The target is a LytR/AlgR family response regulator transcription factor from Chryseobacterium.

Target sequence (possibly a single domain): MNRKVFIQEIVYFESRGNDVKMVLASSESIISKSTITDVEALLSGKNFVRIHRSFIINAQFVTAFNSNEVLLGIHHIPVGRSYKNEFNAFVTRISKGSVN

Starting nanobody, numbered sequentially: QVQLQESGGGLEQPGGSLRLSCATSGVSIRYLIMGWYRQAPGKQRELVATFGRSGRTNYADFVEGRFTISRDNAKNTVYLQMNGLRPEDTAVYYCHAELLNPLRDELLIYWGQGTQVTVSS

This is the structural model for those sequences.
């Protein structure tokens, strides 16, 4: 069946090598044949953050975080060592809120 | 509306060749990830080949060297050249397209109706 997914419904993306799993707020998972790098580029400026080589998260769903992981409700997403800058930018944004 | 129309299926002998076509309307195929899947009776649908937006191709292991996916942007059509056909290639072949549209915040997935490929034993 053909499918439409609004990106606001996506909680996170998980790379599976040649494709990505999209986990929806409904708890459904859908496979996209995009690469995680393509997804990152296409979602630039859309409240999504790549925090791991294998994960892009929707900042809208974050419920908690520490230096090593982010919680999106029940989902635990690790912060990759090479993604600390993106993670720090995310933390700064949450701490300060919207600015001019 | 995006529509996918497969053609080129049929009956072949082992070792023979077929070329499948997927004519696409409603969007330029250069914006799509295009692919071919197949489903034999009683089996799950499985990936055969993909053609990415940048032209990168990927093939399932069972294809190795026998099939080639290609794209003709001018005809808005994707092809699957199938050589060295075997009885186990008998299946319905489906065209598949994926569009991630950042201007509309949408991911869209499309399927064709399928075209039958039969390779005699």
């Amino acid at each position: 069946m053909n499918r439409k997914v609004f990106i606001q419904e996506i909680v996170y993306f998980e790379s599976r090598g040649n494709d990505v799993k999209m986990v929806l707020a409904s708890s459904e998972s859908i496979i996209s044949k995009s690469t995680i790098t393509d997804v990152e580029a296409l979602l630039s400026g859309k409240n999504f953050v790549r925090i791991h080589r294998s994960f892009i998260i929707n900042a809208q769903f974050v419920t908690a975080f520490n230096s090593n992981e982010v919680l999106l409700g029940i989902h635990h997403i690790p912060v990759g060592r090479s993604y600390k800058n993106e993670f720090n930018a995310f933390v700064t944004r949450i701490s300060k809120g919207s600015v001019n | 509306q995006v529509q996918l129309q497969e053609s080129g299926g049929g009956l072949e002998q082992p070792g023979g060749s077929l070329r499948l076509s997927c004519a696409t309307s409603g969007v330029s195929i250069r914006y799509l990830i295009m692919g071919w899947y197949r489903q034999a009776p009683g089996k799950q649908r499985e990936l055969v080949a993909t053609f990415g937006r940048s032209g990168r191709t990927n093939y399932a292991d069972f294809v190795e060297g026998r099939f080639t996916i290609s794209r003709d942007n001018a005809k808005n059509t994707v092809y699957l050249q199938m050589n060295g056909l075997r009885p186990e290639d008998t299946a319905v072949y489906y065209c598949h397209a994926e569009l991630l549209n950042p201007l509309r915040d949408e991911l869209l997935i499309y399927w064709g109706q399928g075209t039958q490929v039969t390779v005699s034993s």

Every structure and binding outcome here comes from computation rather than experiment.

The first mutant is L108F, in the nanobody's CDR3 loop, where Leu108 rests against target Lys4. It is predicted to be a far worse binder than the parent sequence, our best design so far. Phenylalanine may be too bulky here, though there is no reliable model of the complex to check.

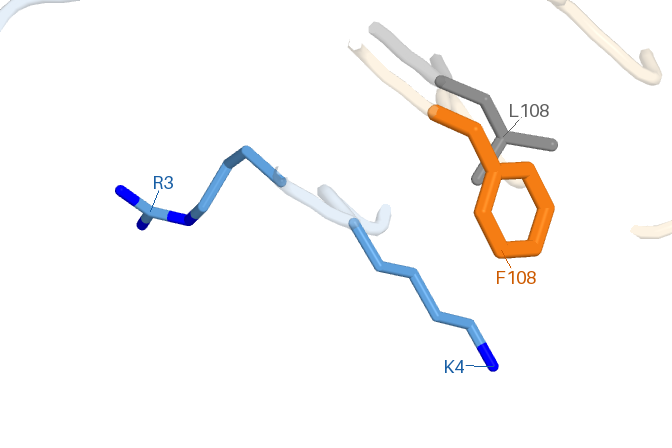
L108F beside target Arg3 and Lys4, with the old side chain gray, the new one orange and target residues blue. Only one of the repeated predictions is pictured each time, with dashes for its possible hydrogen bonds; a bond that most other predictions lack is treated as absent in the text.

E98D shortens CDR3's Glu98, which touches target Ser32 and hydrogen-bonds to both that residue and the backbone of Lys33. With this mutation, the nanobody is expected to bind much less tightly. No convincing bound arrangement emerges. Since aspartate keeps the charge, the likely problem is reach.

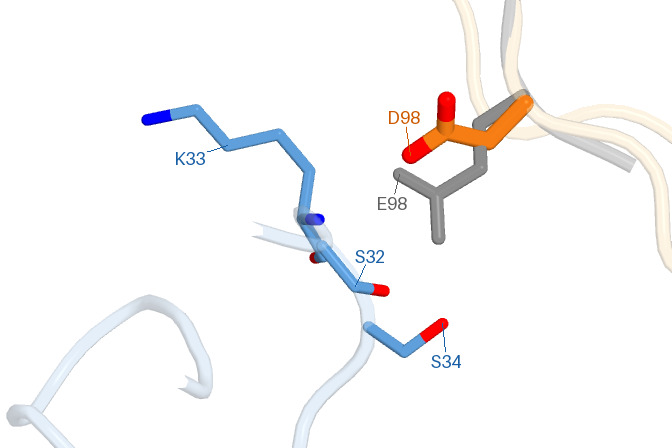
E98D overlaid on the parent's pose, with target Ser32, Lys33 and Ser34.

Let's talk about E98S, which offers target Ser32 and Lys33 a small hydroxyl in place of that same glutamate. It badly hurts predicted binding and leaves the nanobody's placement uncertain. Like aspartate, serine can form hydrogen bonds but is probably too short to make these.

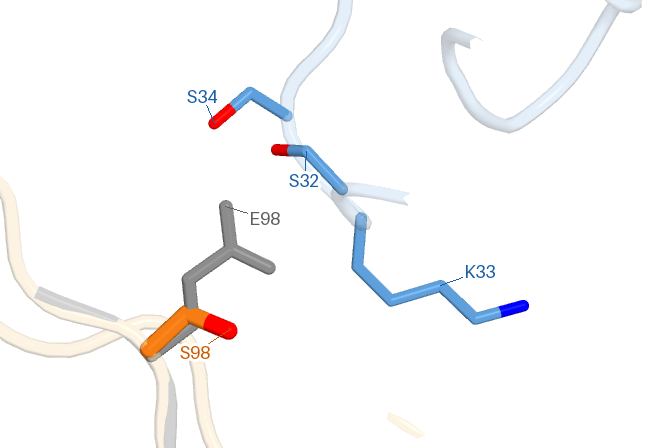
E98S overlaid on the parent's pose, near target Ser32, Lys33 and Ser34.

Over in CDR2, R53M replaces an arginine that hydrogen-bonds to target Ser34 and forms a salt bridge with Asp38. The mutant is modelled as a much worse binder than the parent sequence. Its contacts can't be assigned, but methionine has neither arginine's charge nor its hydrogen-bond donors, which plausibly explains the drop.

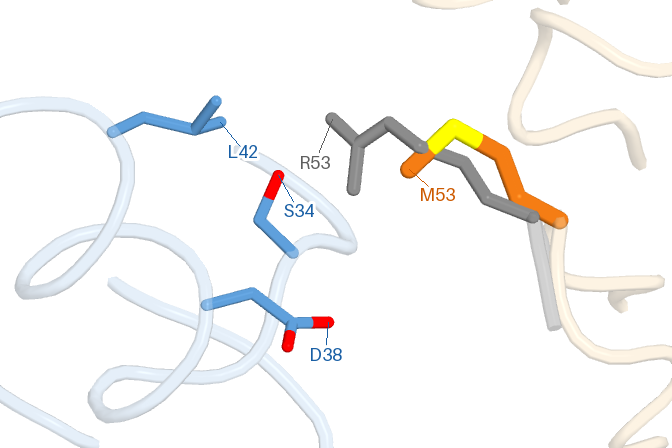
R53M with target Ser34, Asp38 and Leu42.

P102L changes a CDR3 proline that leans on target Leu42 and hydrogen-bonds through its backbone to Lys46. Binding is expected to be far weaker, and no dependable complex appears. Leucine is hydrophobic too, so what goes missing may be the proline ring's hold on the loop's shape.

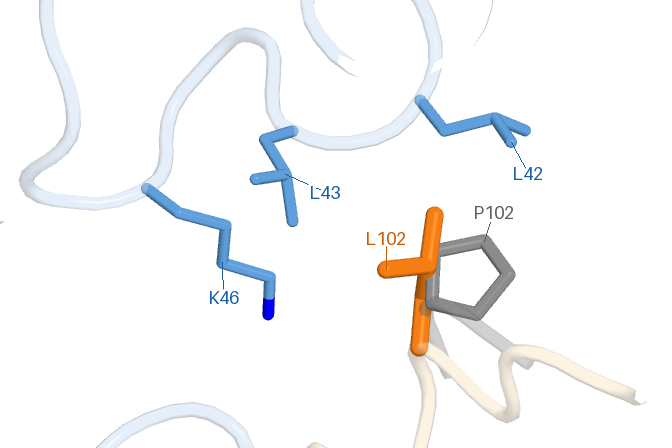
P102L with target Leu42, Leu43 and Lys46.

Now consider L100I, at another CDR3 residue touching target Leu42. It leaves predicted binding about the same, and the parent sequence stays. Ile100 still meets Leu42, suggesting that this spot tolerates a differently branched hydrocarbon of the same size.

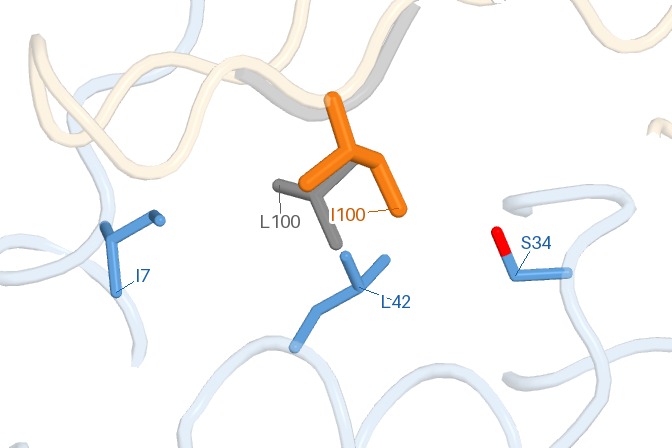
L100I with target Ile7, Ser34 and Leu42.

L100D swaps that same leucine, next to target Leu42, for an acid. This mutant is computed to be a far poorer binder, with no trustworthy docked structure. A carboxylate is costly to pull out of water, and a hydrophobic neighbor presumably offers little in return.

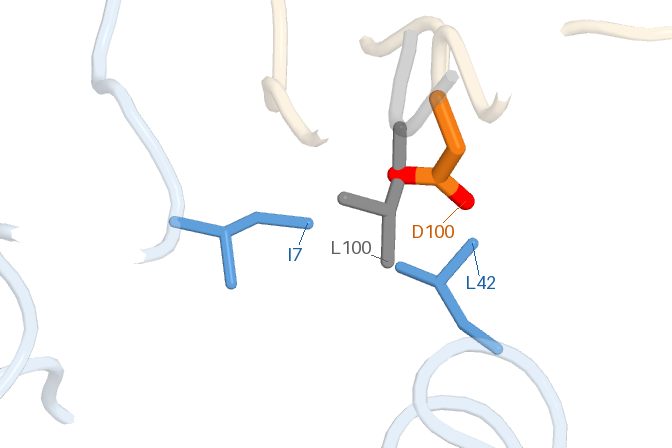
L100D with target Ile7 and Leu42.

Farther along CDR3, I109D alters a residue that lies against target Arg3 and pairs with it backbone to backbone. The nanobody is expected to bind much more loosely. The model can't settle on a placement, so there is no evidence of a salt bridge to the arginine. Isoleucine favors an extended strand, and aspartate may undermine that pairing.

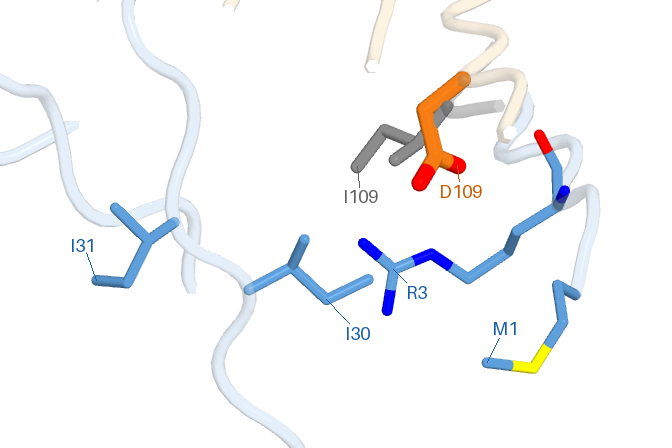
I109D with target Met1, Arg3, Ile30 and Ile31.

Let's turn to L107E. In CDR3, Leu107 shares a backbone hydrogen bond with target Val5 and nestles against Met22. The mutation sharply hurts predicted binding. The bound geometry is unresolved, but a charge probably fits poorly against that nonpolar methionine.

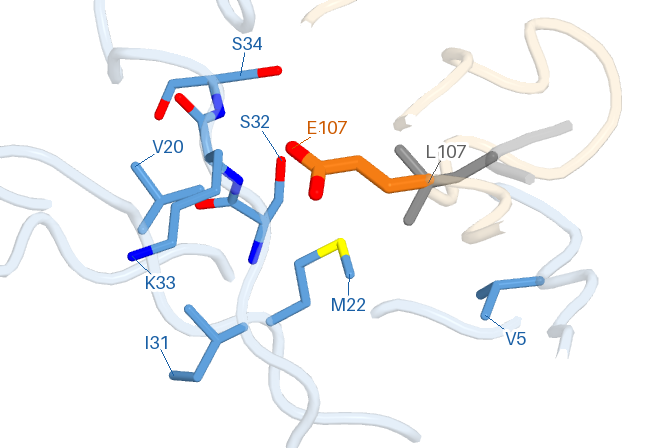
L107E overlaid on the parent's pose, with target residues including Val5, Val20 and Met22.

L108D puts an acid in place of the CDR3 leucine resting on target Lys4. This mutant is predicted to be a better binder and becomes the parent sequence. Asp108 keeps the contact and adds a salt bridge to Lys4, the likely source of the gain and something neither leucine nor phenylalanine can offer. Elsewhere, nanobody Glu98, Leu100 and Asp105 pick up packing against target Lys33, Ser34 and Lys46, respectively, while nanobody Glu106 stops leaning on Lys4.

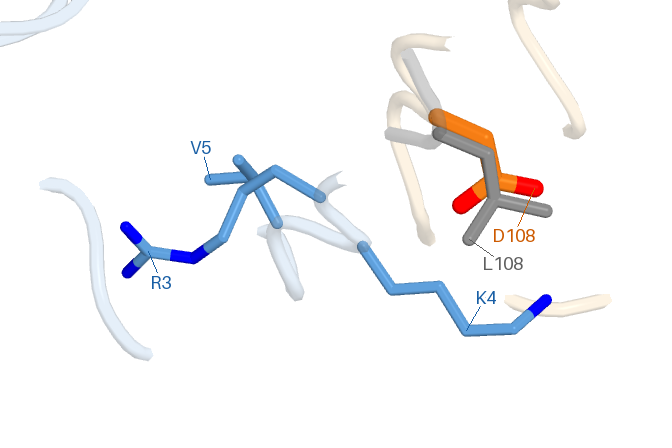
L108D with target Arg3, Lys4 and Val5.

D105G removes a CDR3 side chain. Asp105 touches target Ile7 and Lys46, pairing backbones with the first and forming a salt bridge with the second. With glycine, binding is expected to be much weaker. Of those contacts, only the backbone bond survives, so the side chain's packing and charge seem important. Nanobody Leu100 also loses target Ser34, while nanobody Ile109 regains packing against Arg3.

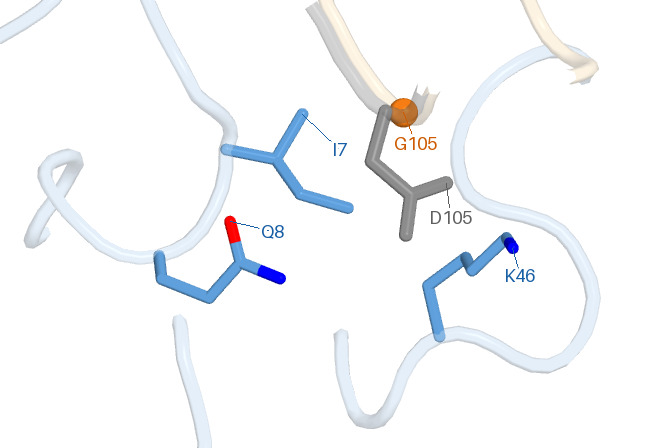
D105G with target Ile7, Gln8 and Lys46.

Take I109E next. In the current parent sequence, Ile109 holds target Arg3 through just a backbone hydrogen bond. The mutation greatly harms predicted binding and yields no credible complex. Both acids fare badly here, which hints that hydrophobic character or strand preference matters more than the nearby positive charge.

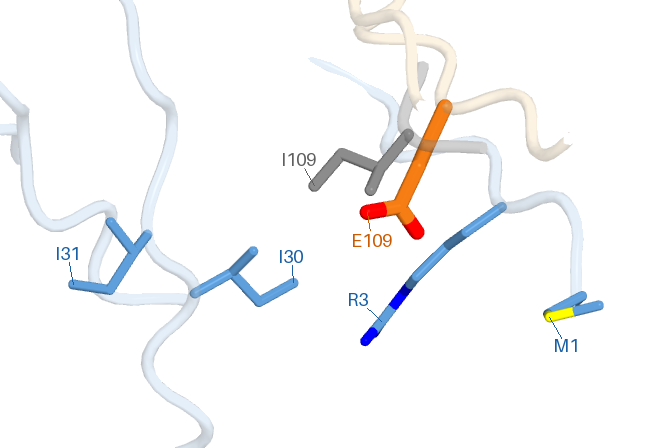
I109E with target Met1, Arg3, Ile30 and Ile31.

D105Y puts an aromatic ring where the aspartate meets target Ile7 and Lys46. The mutant is modelled as a worse binder than the parent sequence. Tyr105 keeps the backbone bond and touches both residues, but the salt bridge disappears, as does nanobody Pro102's contact with target Leu42. The retained packing may be why tyrosine costs less than glycine.

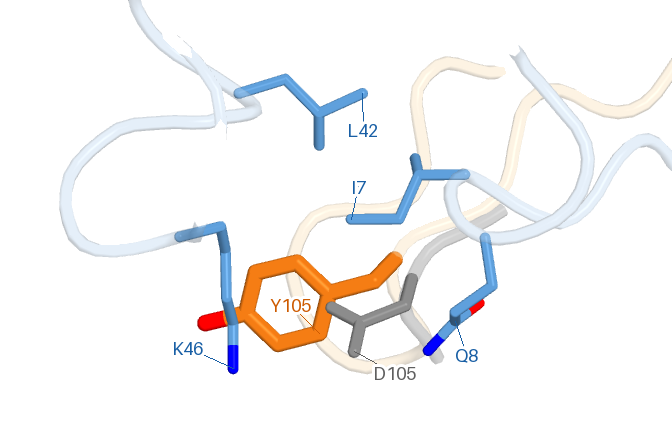
D105Y with target Ile7, Gln8, Leu42 and Lys46.

D105W trades the same aspartate, beside target Ile7 and Lys46, for a larger ring system. The nanobody is expected to bind far less tightly, and its position can't be pinned down. Tryptophan lacks the charge and may also be too big for the space.

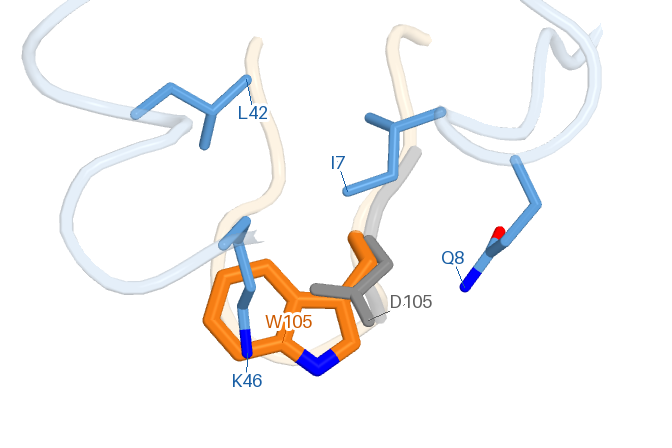
D105W with target Ile7, Gln8, Leu42 and Lys46.

Let's look at I33L in CDR1, where the nanobody's Ile33 sits against target Lys33 and Ser34. It helps predicted binding and joins L108D in the parent sequence. Leu33 touches only Lys33, and nanobody Leu100 also lets go of Ser34. Meanwhile, nanobody Arg53 recovers its hydrogen bond to target Ser34, and nanobody Tyr110 gains one to target Lys4. The local contacts don't explain the benefit, which may come from the interface settling differently.

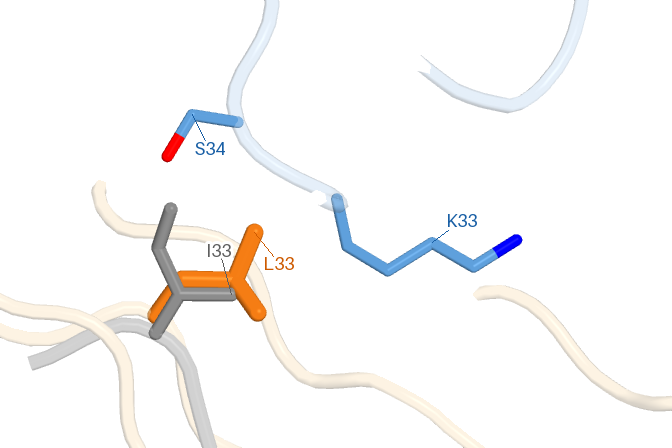
I33L with target Lys33 and Ser34.

D105G comes up again, now alongside Leu33, removing the acid that contacts target Ile7 and Lys46. The mutant is predicted to be a far worse binder than the parent sequence. Gly105 keeps only its backbone bond to Ile7, and target Lys4 loses both its salt bridge with nanobody Asp108 and its hydrogen bond with Tyr110. Glycine's flexibility may loosen this whole stretch of CDR3.

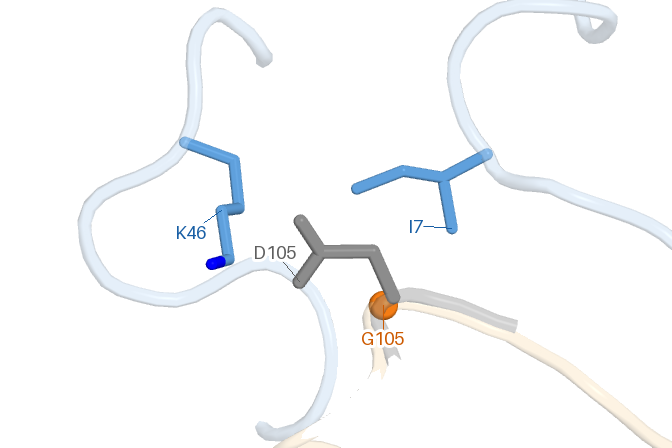
D105G with target Ile7 and Lys46.

The best design overall carries I33L and L108D. It is predicted to bind far better than the starting nanobody, with moderate confidence in the modelled interface.

Final sequence: QVQLQESGGGLEQPGGSLRLSCATSGVSIRYLLMGWYRQAPGKQRELVATFGRSGRTNYADFVEGRFTISRDNAKNTVYLQMNGLRPEDTAVYYCHAELLNPLRDELDIYWGQGTQVTVSS

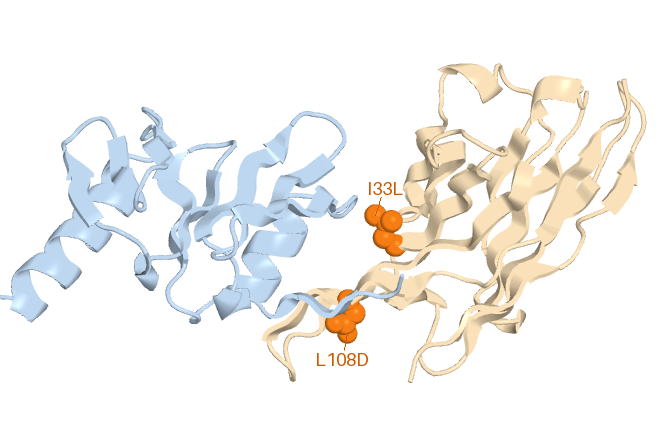
The final complex, with the target pale blue, the nanobody pale orange and the I33L and L108D side chains as orange spheres.

So what does this target want? The predictions favor a CDR3 whose backbone at positions 105, 107 and 109 pairs with target Ile7, Val5 and Arg3. Around that pairing, they favor well-placed charges on the nanobody: Asp105 for target Lys46, Asp108 for target Lys4 and Arg53 for target Asp38. Nanobody position 98 appears to need glutamate's full length to hydrogen-bond with target Ser32 through Ser34.

The nonpolar contacts count too. The models prefer leucine or isoleucine at nanobody position 100 and proline at 102 against target Leu42, Leu107 against target Met22, and leucine at nanobody position 33 against target Lys33. They argue against acids at 100, 107 and 109, shorter side chains at 98, methionine at 53, leucine at 102, glycine at 105, and aromatic rings at 105 or 108.